# Design review: a helical minibinder against a DUF3830 family protein

## The starting design and how it sat

The starting design was a 75-residue helical minibinder, modelled against a DUF3830 family protein. All structures and binding outcomes here are computed predictions, with no experimental measurements behind them.

Target: MSTTPKRIFLEFEGGPRAEATLLLDAAPKTAEAIWSALESPVSDDVMHAMYAGPEIMFGLPQSAQTFDPTALPAENQQVIPAAGDLVWFFQPKELMAGLDFELWEVGIFYGKGGRIFGPLGWTPCTIWASITSGLEEFAAACQETRTIGLKKLTIGRIE

Starting binder: MTAIEQALEIAQKLLTSKKMKLAIAIARNIDDEQIKYDYIKQAYNDFEKSAKKEDLADLKRLKELLKKAKKYLNQ

A model of the two together, with the target as the first chain:
Amino acid sequence: MSTTPKRIFLEFEGGPRAEATLLLDAAPKTAEAIWSALESPVSDDVMHAMYAGPEIMFGLPQSAQTFDPTALPAENQQVIPAAGDLVWFFQPKELMAGLDFELWEVGIFYGKGGRIFGPLGWTPCTIWASITSGLEEFAAACQETRTIGLKKLTIGRIE
Amino acid sequence: MTAIEQALEIAQKLLTSKKMKLAIAIARNIDDEQIKYDYIKQAYNDFEKSAKKEDLADLKRLKELLKKAKKYLNQ
């Protein structure tokens, strides 16, 4: 059991910035693994999901691929995330036909009506963190990625 | 072959990033033409930003195919 809160920032280049709290009681192993992987801030050009609803997909860069994602247990899994929920999604290569690399994804659900559903069907994912401040402005920036394209997002620890 | 299927083939030829490889893989594996269009459109917008001279003919054709697909989907 962890009594010390752990928080992260989610910041688009040029703003805005949201802050999320790790769900250490509900998803301890997943949250701690990703926390450890965030020793330094990481960035990705996030892509809007076109199937899951209000989600942007953040690929964890190779520098943060420091744990064994297949060793993580199912924790706090959902198929219907709440607004602000961060999910963890790992997919081995070629599980989706024609994709020759692993997916190390943080899915960020920024609004209502999200569903963790894609080409492989309903895919329960661990909810490991939730946005606790800045969601409204952050969500507007996420929506822009649907129409204007990829935007650079940085994720890091708040100490 | 439909405009979307032709667009997927051209998009496949233009792939240079993991993110756009993901977008196109999703588009190929989803049985919904509007969602295929949405992912291909995202890929097109990304290709346009980094277009090389040798890709311009393919980009122009991809743009035309996406216009055709959008017109059909809005019916």
């Amino acid at each position: 059991m962890s009594t010390t809160p752990k928080r992260i920032f989610l910041e688009f280049e040029g703003g805005p910035r949201a802050e999320a709290t790790l769900l250490l009681d509900a998803a301890p192993k997943t949250a701690e693994a990703i926390w450890s992987a965030l020793e330094s801030p990481v960035s990705d050009d996030v892509m809007h999901a076109m199937y899951a609803g209000p989600e942007i997909m953040f690929g964890l860069p190779q520098s943060a691929q420091t744990f064994d994602p297949t060793a993580l247990p199912a924790e706090n899994q959902q198929v219907i995330p709440a607004a602000g929920d961060l999910v963890w999604f790992f997919q081995p290569k070629e599980l989706m036909a024609g994709l020759d690399f692993e997916l190390w994804e943080v899915g960020i659900f920024y609004g209502k009506g999200g569903r963790i559903f894609g080409p492989l069907g309903w895919t329960p994912c661990t909810i490991w963190a939730s946005i606790t401040s800045g969601l409204e402005e952050f969500a507007a920036a996420c929506q822009e990625t649907r129409t204007i394209g990829l935007k650079k997002l940085t994720i890091g620890r708040i100490e | 072959m439909t405009a979307i299927e032709q667009a997927l083939e051209i998009a496949q030829k233009l792939l240079t990033s993991k993110k756009m490889k993901l977008a196109i893989a999703i588009a190929r594996n989803i049985d919904d033409e509007q969602i295929k269009y949405d992912y291909i459109k995202q890929a097109y917008n990304d290709f346009e930003k980094s277009a090389k001279k040798e890709d311009l003919a393919d980009l122009k054709r991809l743009k035309e195919l996406l216009k055709k697909a959008k017109k059909y989907l809005n019916q």

Binder helix 2 lay across a largely nonpolar surface. Its L22 and A23 covered target M47, its A25, I26 and N29 reached the loops bearing target M96, L99 and P119, and its K19 formed a salt bridge with target D44. In the following loop, binder I30 rested against target Y51 and P119.

Helix 3 supplied the rest of the interface. Binder D38, Y39 and Q42 gathered around target M50, while binder D46 leaned on target L150.

## Helix 2 and the loop beside target Y51

After A23I, the binder was predicted to bind more tightly than the starting design. Both side chains touched target M47 from helix 2, but the larger isoleucine presumably filled the space beside the methionine better. Helix 3 adjusted too: binder Q42 gained contact with target H48 and L150, and binder N45 hydrogen-bonded to the backbone of target T147. This mutant became the running best.

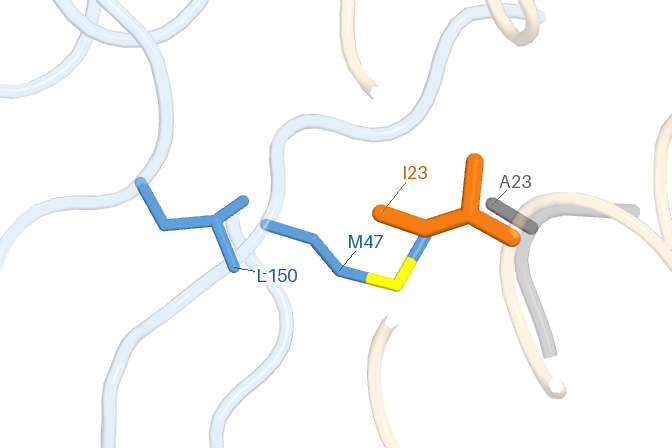
A23I beside target M47 and L150, with the old side chain in gray, the new one in orange and target residues in blue. In every panel, a dashed line is a polar contact in that particular model; the text goes by what most predictions agree on, which may be fewer bonds.

Per the model, binding after I26L and I30S moved upward relative to the running best. On helix 2, L26 kept the contacts with target M96 and P119 and also reached M47. In the loop, S30 gave up target P119 but hydrogen-bonded to Y51, as did the backbone of binder D31. Leucine's shape may have suited the methionines, and a small polar residue the tyrosine, though their contributions were not separated. Both mutations were carried forward.

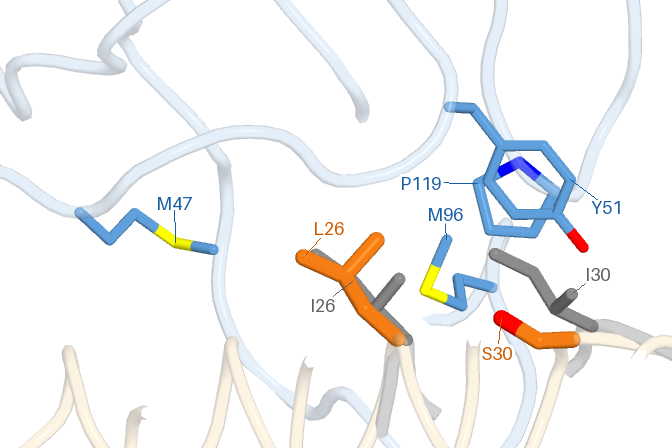
I26L and I30S with target M47, Y51, M96 and P119.

## The acidic patch at target D44 and the Y51 loop

For the K19Y, S30D and Q42R mutant, predicted affinity declined sharply. The mutations replaced the lysine paired with target D44, the serine bonded to Y51 and the glutamine bonded to the H48 backbone. The binder could not be placed reliably, so there were no new contacts to explain the drop, and the running best stood.

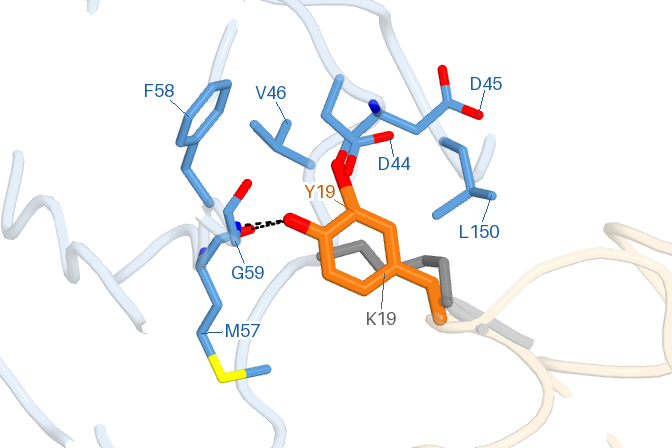
K19Y near target D44, D45, M57 and L150.

Flagging K19S, D38V and D46Y: predicted to be far looser than the running best. Again no trustworthy binding arrangement emerged. Serine and valine could not reproduce the salt bridges from binder K19 to target D44 and from binder D38 to target R146, a plausible but unproven cause. None of the mutations was kept.

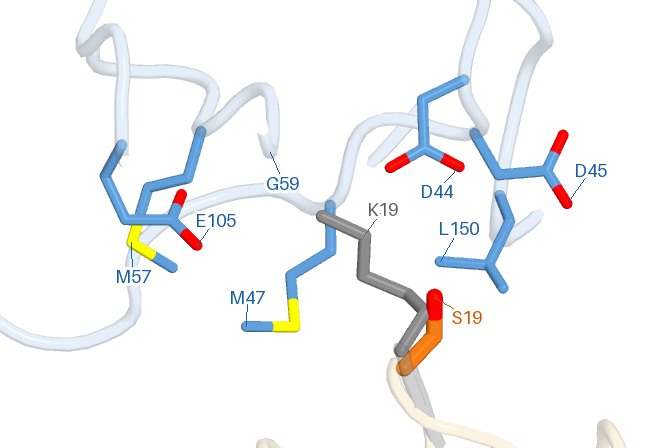
K19S near target D44, M47, E105 and L150.

After L26T, S30I and D46Y, the binder was expected to bind more loosely, and the mutant was set aside. The shorter T26 retained target P119 but lost M47 and M96. Binder I30 had no hydroxyl to offer target Y51, and the bond from the binder's D31 backbone disappeared too. Y46 added a hydrogen bond to target D45, apparently too little to compensate.

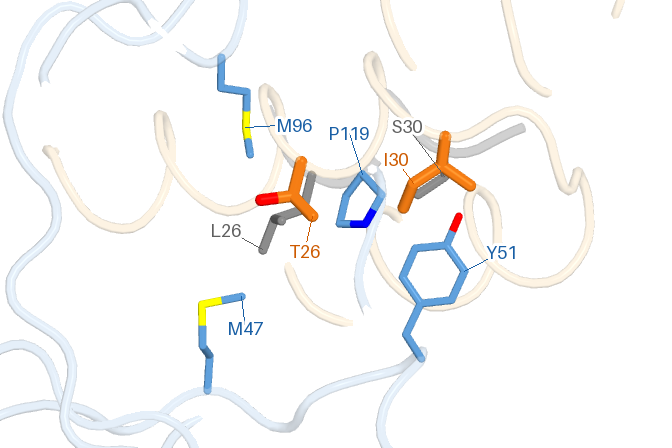
L26T and S30I among target M47, Y51, M96 and P119.

Modelled binding after S30T, I35L and N45D moved steeply downward from the running best, which stayed in place. T30 still hydrogen-bonded to target Y51 but no longer nestled against it, and binder D31 lost its bond there. On helix 3, L35 touched target M50 as well as Y51, while binder D45 lost the asparagine's bond to the T147 backbone and only grazed the target. Aspartate cannot donate a hydrogen bond as asparagine does, and its charge may have been unwelcome there.

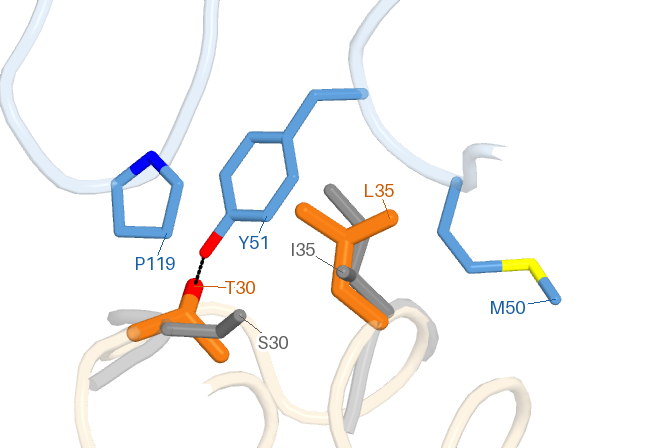
I35L and S30T with target M50, Y51 and P119.

For the K19R, D46S and K67E mutant, computed affinity held about steady. R19 preserved the salt bridge to target D44, added one to E105 and bonded to the M57 backbone. S46 exchanged packing against target L150 for a hydrogen bond to its backbone, while position 67, on helix 4, made no lasting contact either way. The extra polar contacts brought no net gain, and the running best was unchanged.

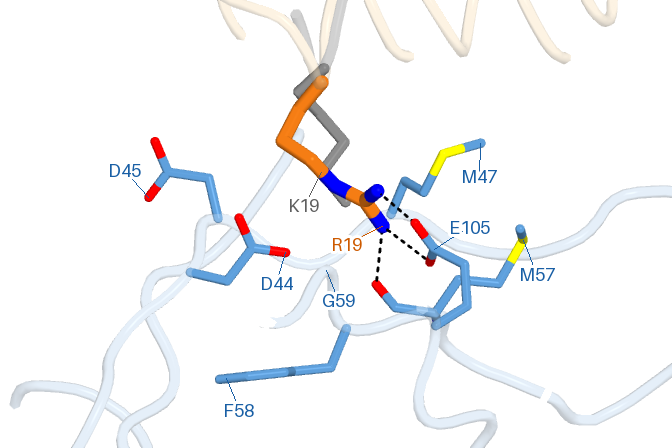
K19R with target D44, M47, M57 and E105.

## The methionine surface and its flanks

Flagging K18I, M20I and Y39F: much looser than the running best in the prediction, and not retained. Binder K18 had lain against target F101, M20 against L150, and Y39 against M47, M50 and Y51. The mutant had no dependable placement, so losing the tyrosine hydroxyl could not be weighed against the helix 2 changes.

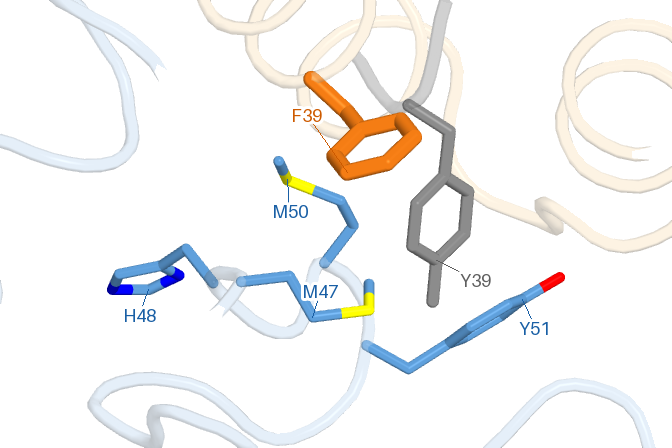
Y39F near target M47, H48, M50 and Y51, with the mutant laid onto the earlier design's pose.

After I10E, I23A and S30I, the binder was predicted to hold the target more loosely. Position 10, on helix 1, had no stable target contact before or after. A23 lost target M47 and merely brushed M50, and I30 touched Y51 without the serine's hydrogen bond. The binder shifted, with its K19 and L26 also leaving M47. This agreed with the earlier benefit of bulk at position 23, and the mutant was dropped.

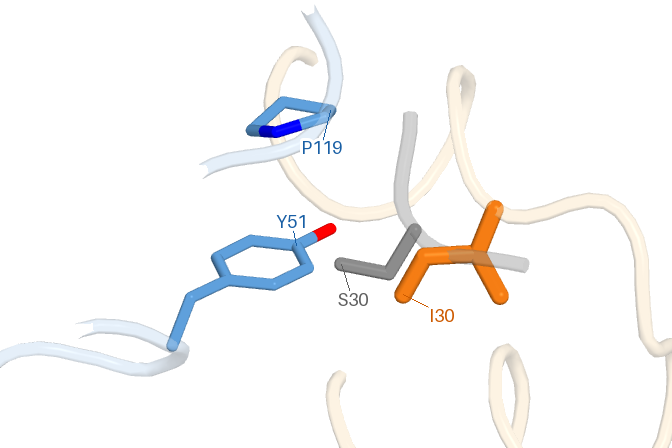
S30I beside target Y51 and P119.

Per the model, K19Y and K21I took binding far below the running best, and neither was kept. I21 touched target F101, as the lysine had. Y19 spread over target D44, D45, M47 and L150 and bonded to the D45 and G59 backbones, but the salt bridge was gone. Together with the tolerated arginine, this suggested that positive charge mattered more at position 19 than broad contact, although K21I removed a charge as well.

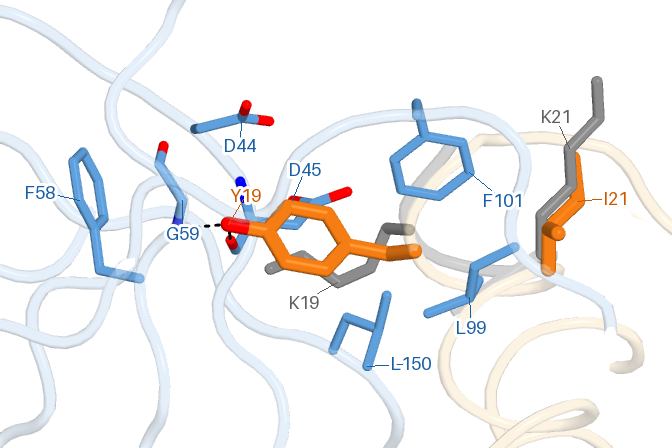
K19Y and K21I with target D44, D45, G59 and F101.

For the L14E, L26I and D46Y mutant, modelled affinity declined. Position 14, on helix 1, remained without a steady target partner. I26 exchanged target M47 for Y51, and Y46 settled among target M47, H48, R146, G149 and L150, bonding to the H48 and T145 backbones. The whole binder moved, and its S30 and D31 lost contacts with Y51, so housing the ring may have come at the loop's expense. The running best stood.

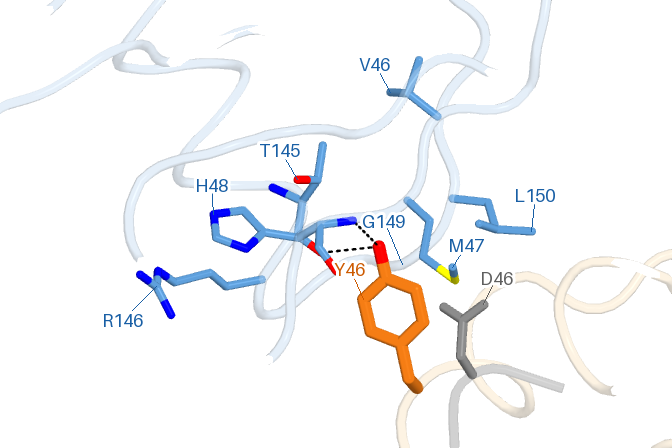
D46Y among target H48, T145, R146 and L150, with the old binder laid onto the new pose.

Flagging S30F and Y39M: expected to be far looser than the running best. F30 covered target Y51, G118 and P119 but lacked the serine's hydrogen bond. M39 retained only M50, where tyrosine had also reached M47 and Y51, and binder L26 slipped off M47. Thinner coverage of that methionine and weaker anchoring at Y51 may both have contributed. The pair was discarded.

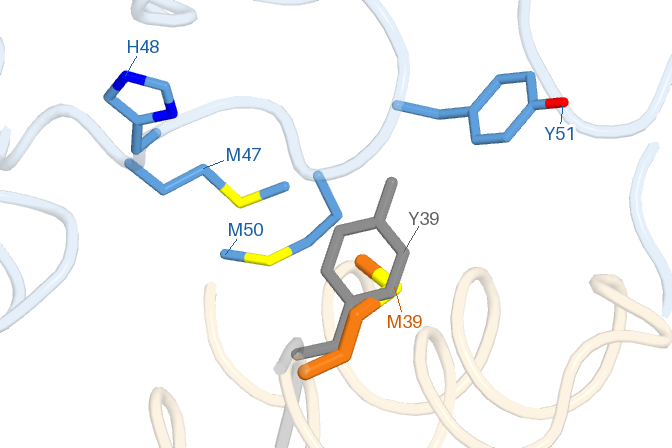
Y39M with target M47, H48, M50 and Y51.

## Helix 3 and the target segment around L150

After N45A, D46T and K67E, the binder was predicted to bind more tightly. A45 traded the bond to the target T147 backbone for nonpolar contact with I148. T46 both touched target L150 and hydrogen-bonded to its backbone, combining what aspartate and serine had each done, plausibly because threonine carries both a methyl and a hydroxyl. E67 made no persistent target contact. No single mutation could be credited, and all three entered the running best.

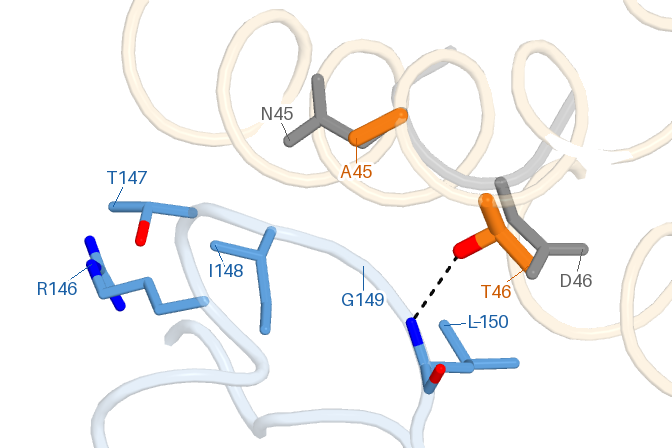
N45A and D46T beside target T147, I148, G149 and L150.

Computed binding after S17N and T46Y moved downward from the new running best, and neither was adopted. Binder loop position 17 had no steady target contact in either form. Y46 lay against target D45 and L150 but lacked threonine's backbone bond, and binder K49 lost its bond to the I148 backbone. The ring may have been too bulky for helix 3 to sit closely here.

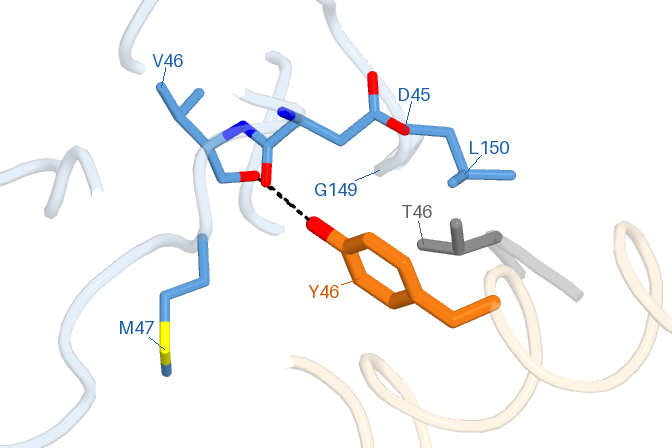
T46Y near target D45, M47 and L150.

For the K41L and Q42Y mutant, predicted affinity fell steeply, leaving the running best as it was. Position 41 did not engage the target consistently with either residue. Y42 kept glutamine's contacts, including the bond to the target H48 backbone, and added R146 and G149, while binder I23 lost L150. These contacts did not explain so large a decline.

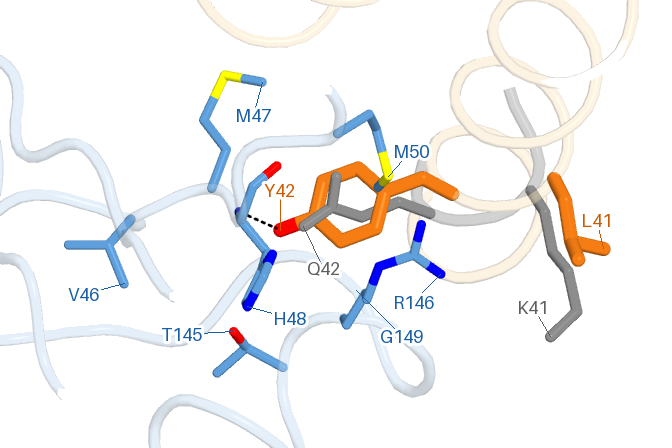
Q42Y and K41L with target M47, H48, M50 and R146.

## The ends of helix 2 and target M50

Flagging K19V, N29W and Y39V: modelled as far looser than the running best, and not carried forward. V19 touched target M47 and L150 but could not pair with D44. W29 lay over target M96, A97 and P119 without asparagine's bond to the A97 backbone, and V39 reached M50 but not M47. Binder S30 also came away from Y51. Nonpolar contact seemed a poor replacement for the lost polar anchors.

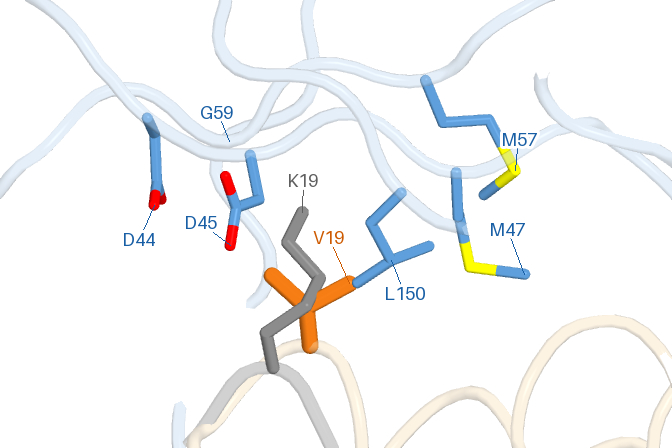
K19V near target D44, M47 and L150.

## The interface as a whole

The best design overall came from the N45A, D46T and K67E mutant, which already carried A23I, I26L and I30S. It was predicted to bind far better than the starting design, with a confidently modelled interface.

Final binder: MTAIEQALEIAQKLLTSKKMKLIIALARNSDDEQIKYDYIKQAYATFEKSAKKEDLADLKRLKELLEKAKKYLNQ

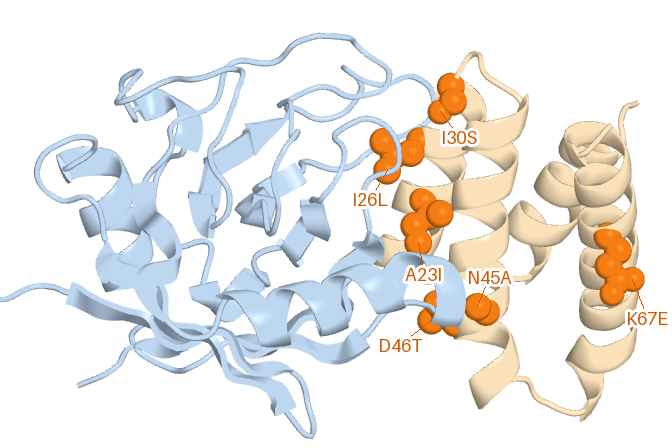
The whole final complex, with the target in pale blue, the binder in pale orange and side chains that differ from the start as orange spheres.

The predictions favored close nonpolar coverage of target M47, M50 and M96, supplied chiefly by binder L22, I23, L26 and Y39. Only isoleucine at position 23 was tested alone, so the other preferences were inferred from combined mutations. Mutants with threonine or isoleucine in place of L26 fared worse, and every mutant replacing Y39 fared far worse.

Around that center, the predictions favored specific polar partners: lysine or arginine at binder position 19 for target D44, serine at 30 for Y51, and glutamine at 42 for the H48 backbone. Beside target I148 and L150, they favored small residues, with alanine at binder position 45 and threonine at 46.

They argued against removing the positive charge at position 19, shrinking position 23, or enlarging positions 30 and 42. Tyrosine at 46 also appeared only in mutants predicted to bind more loosely, even when it made new hydrogen bonds. On this surface, added contact generally did not make up for disturbing the existing fit.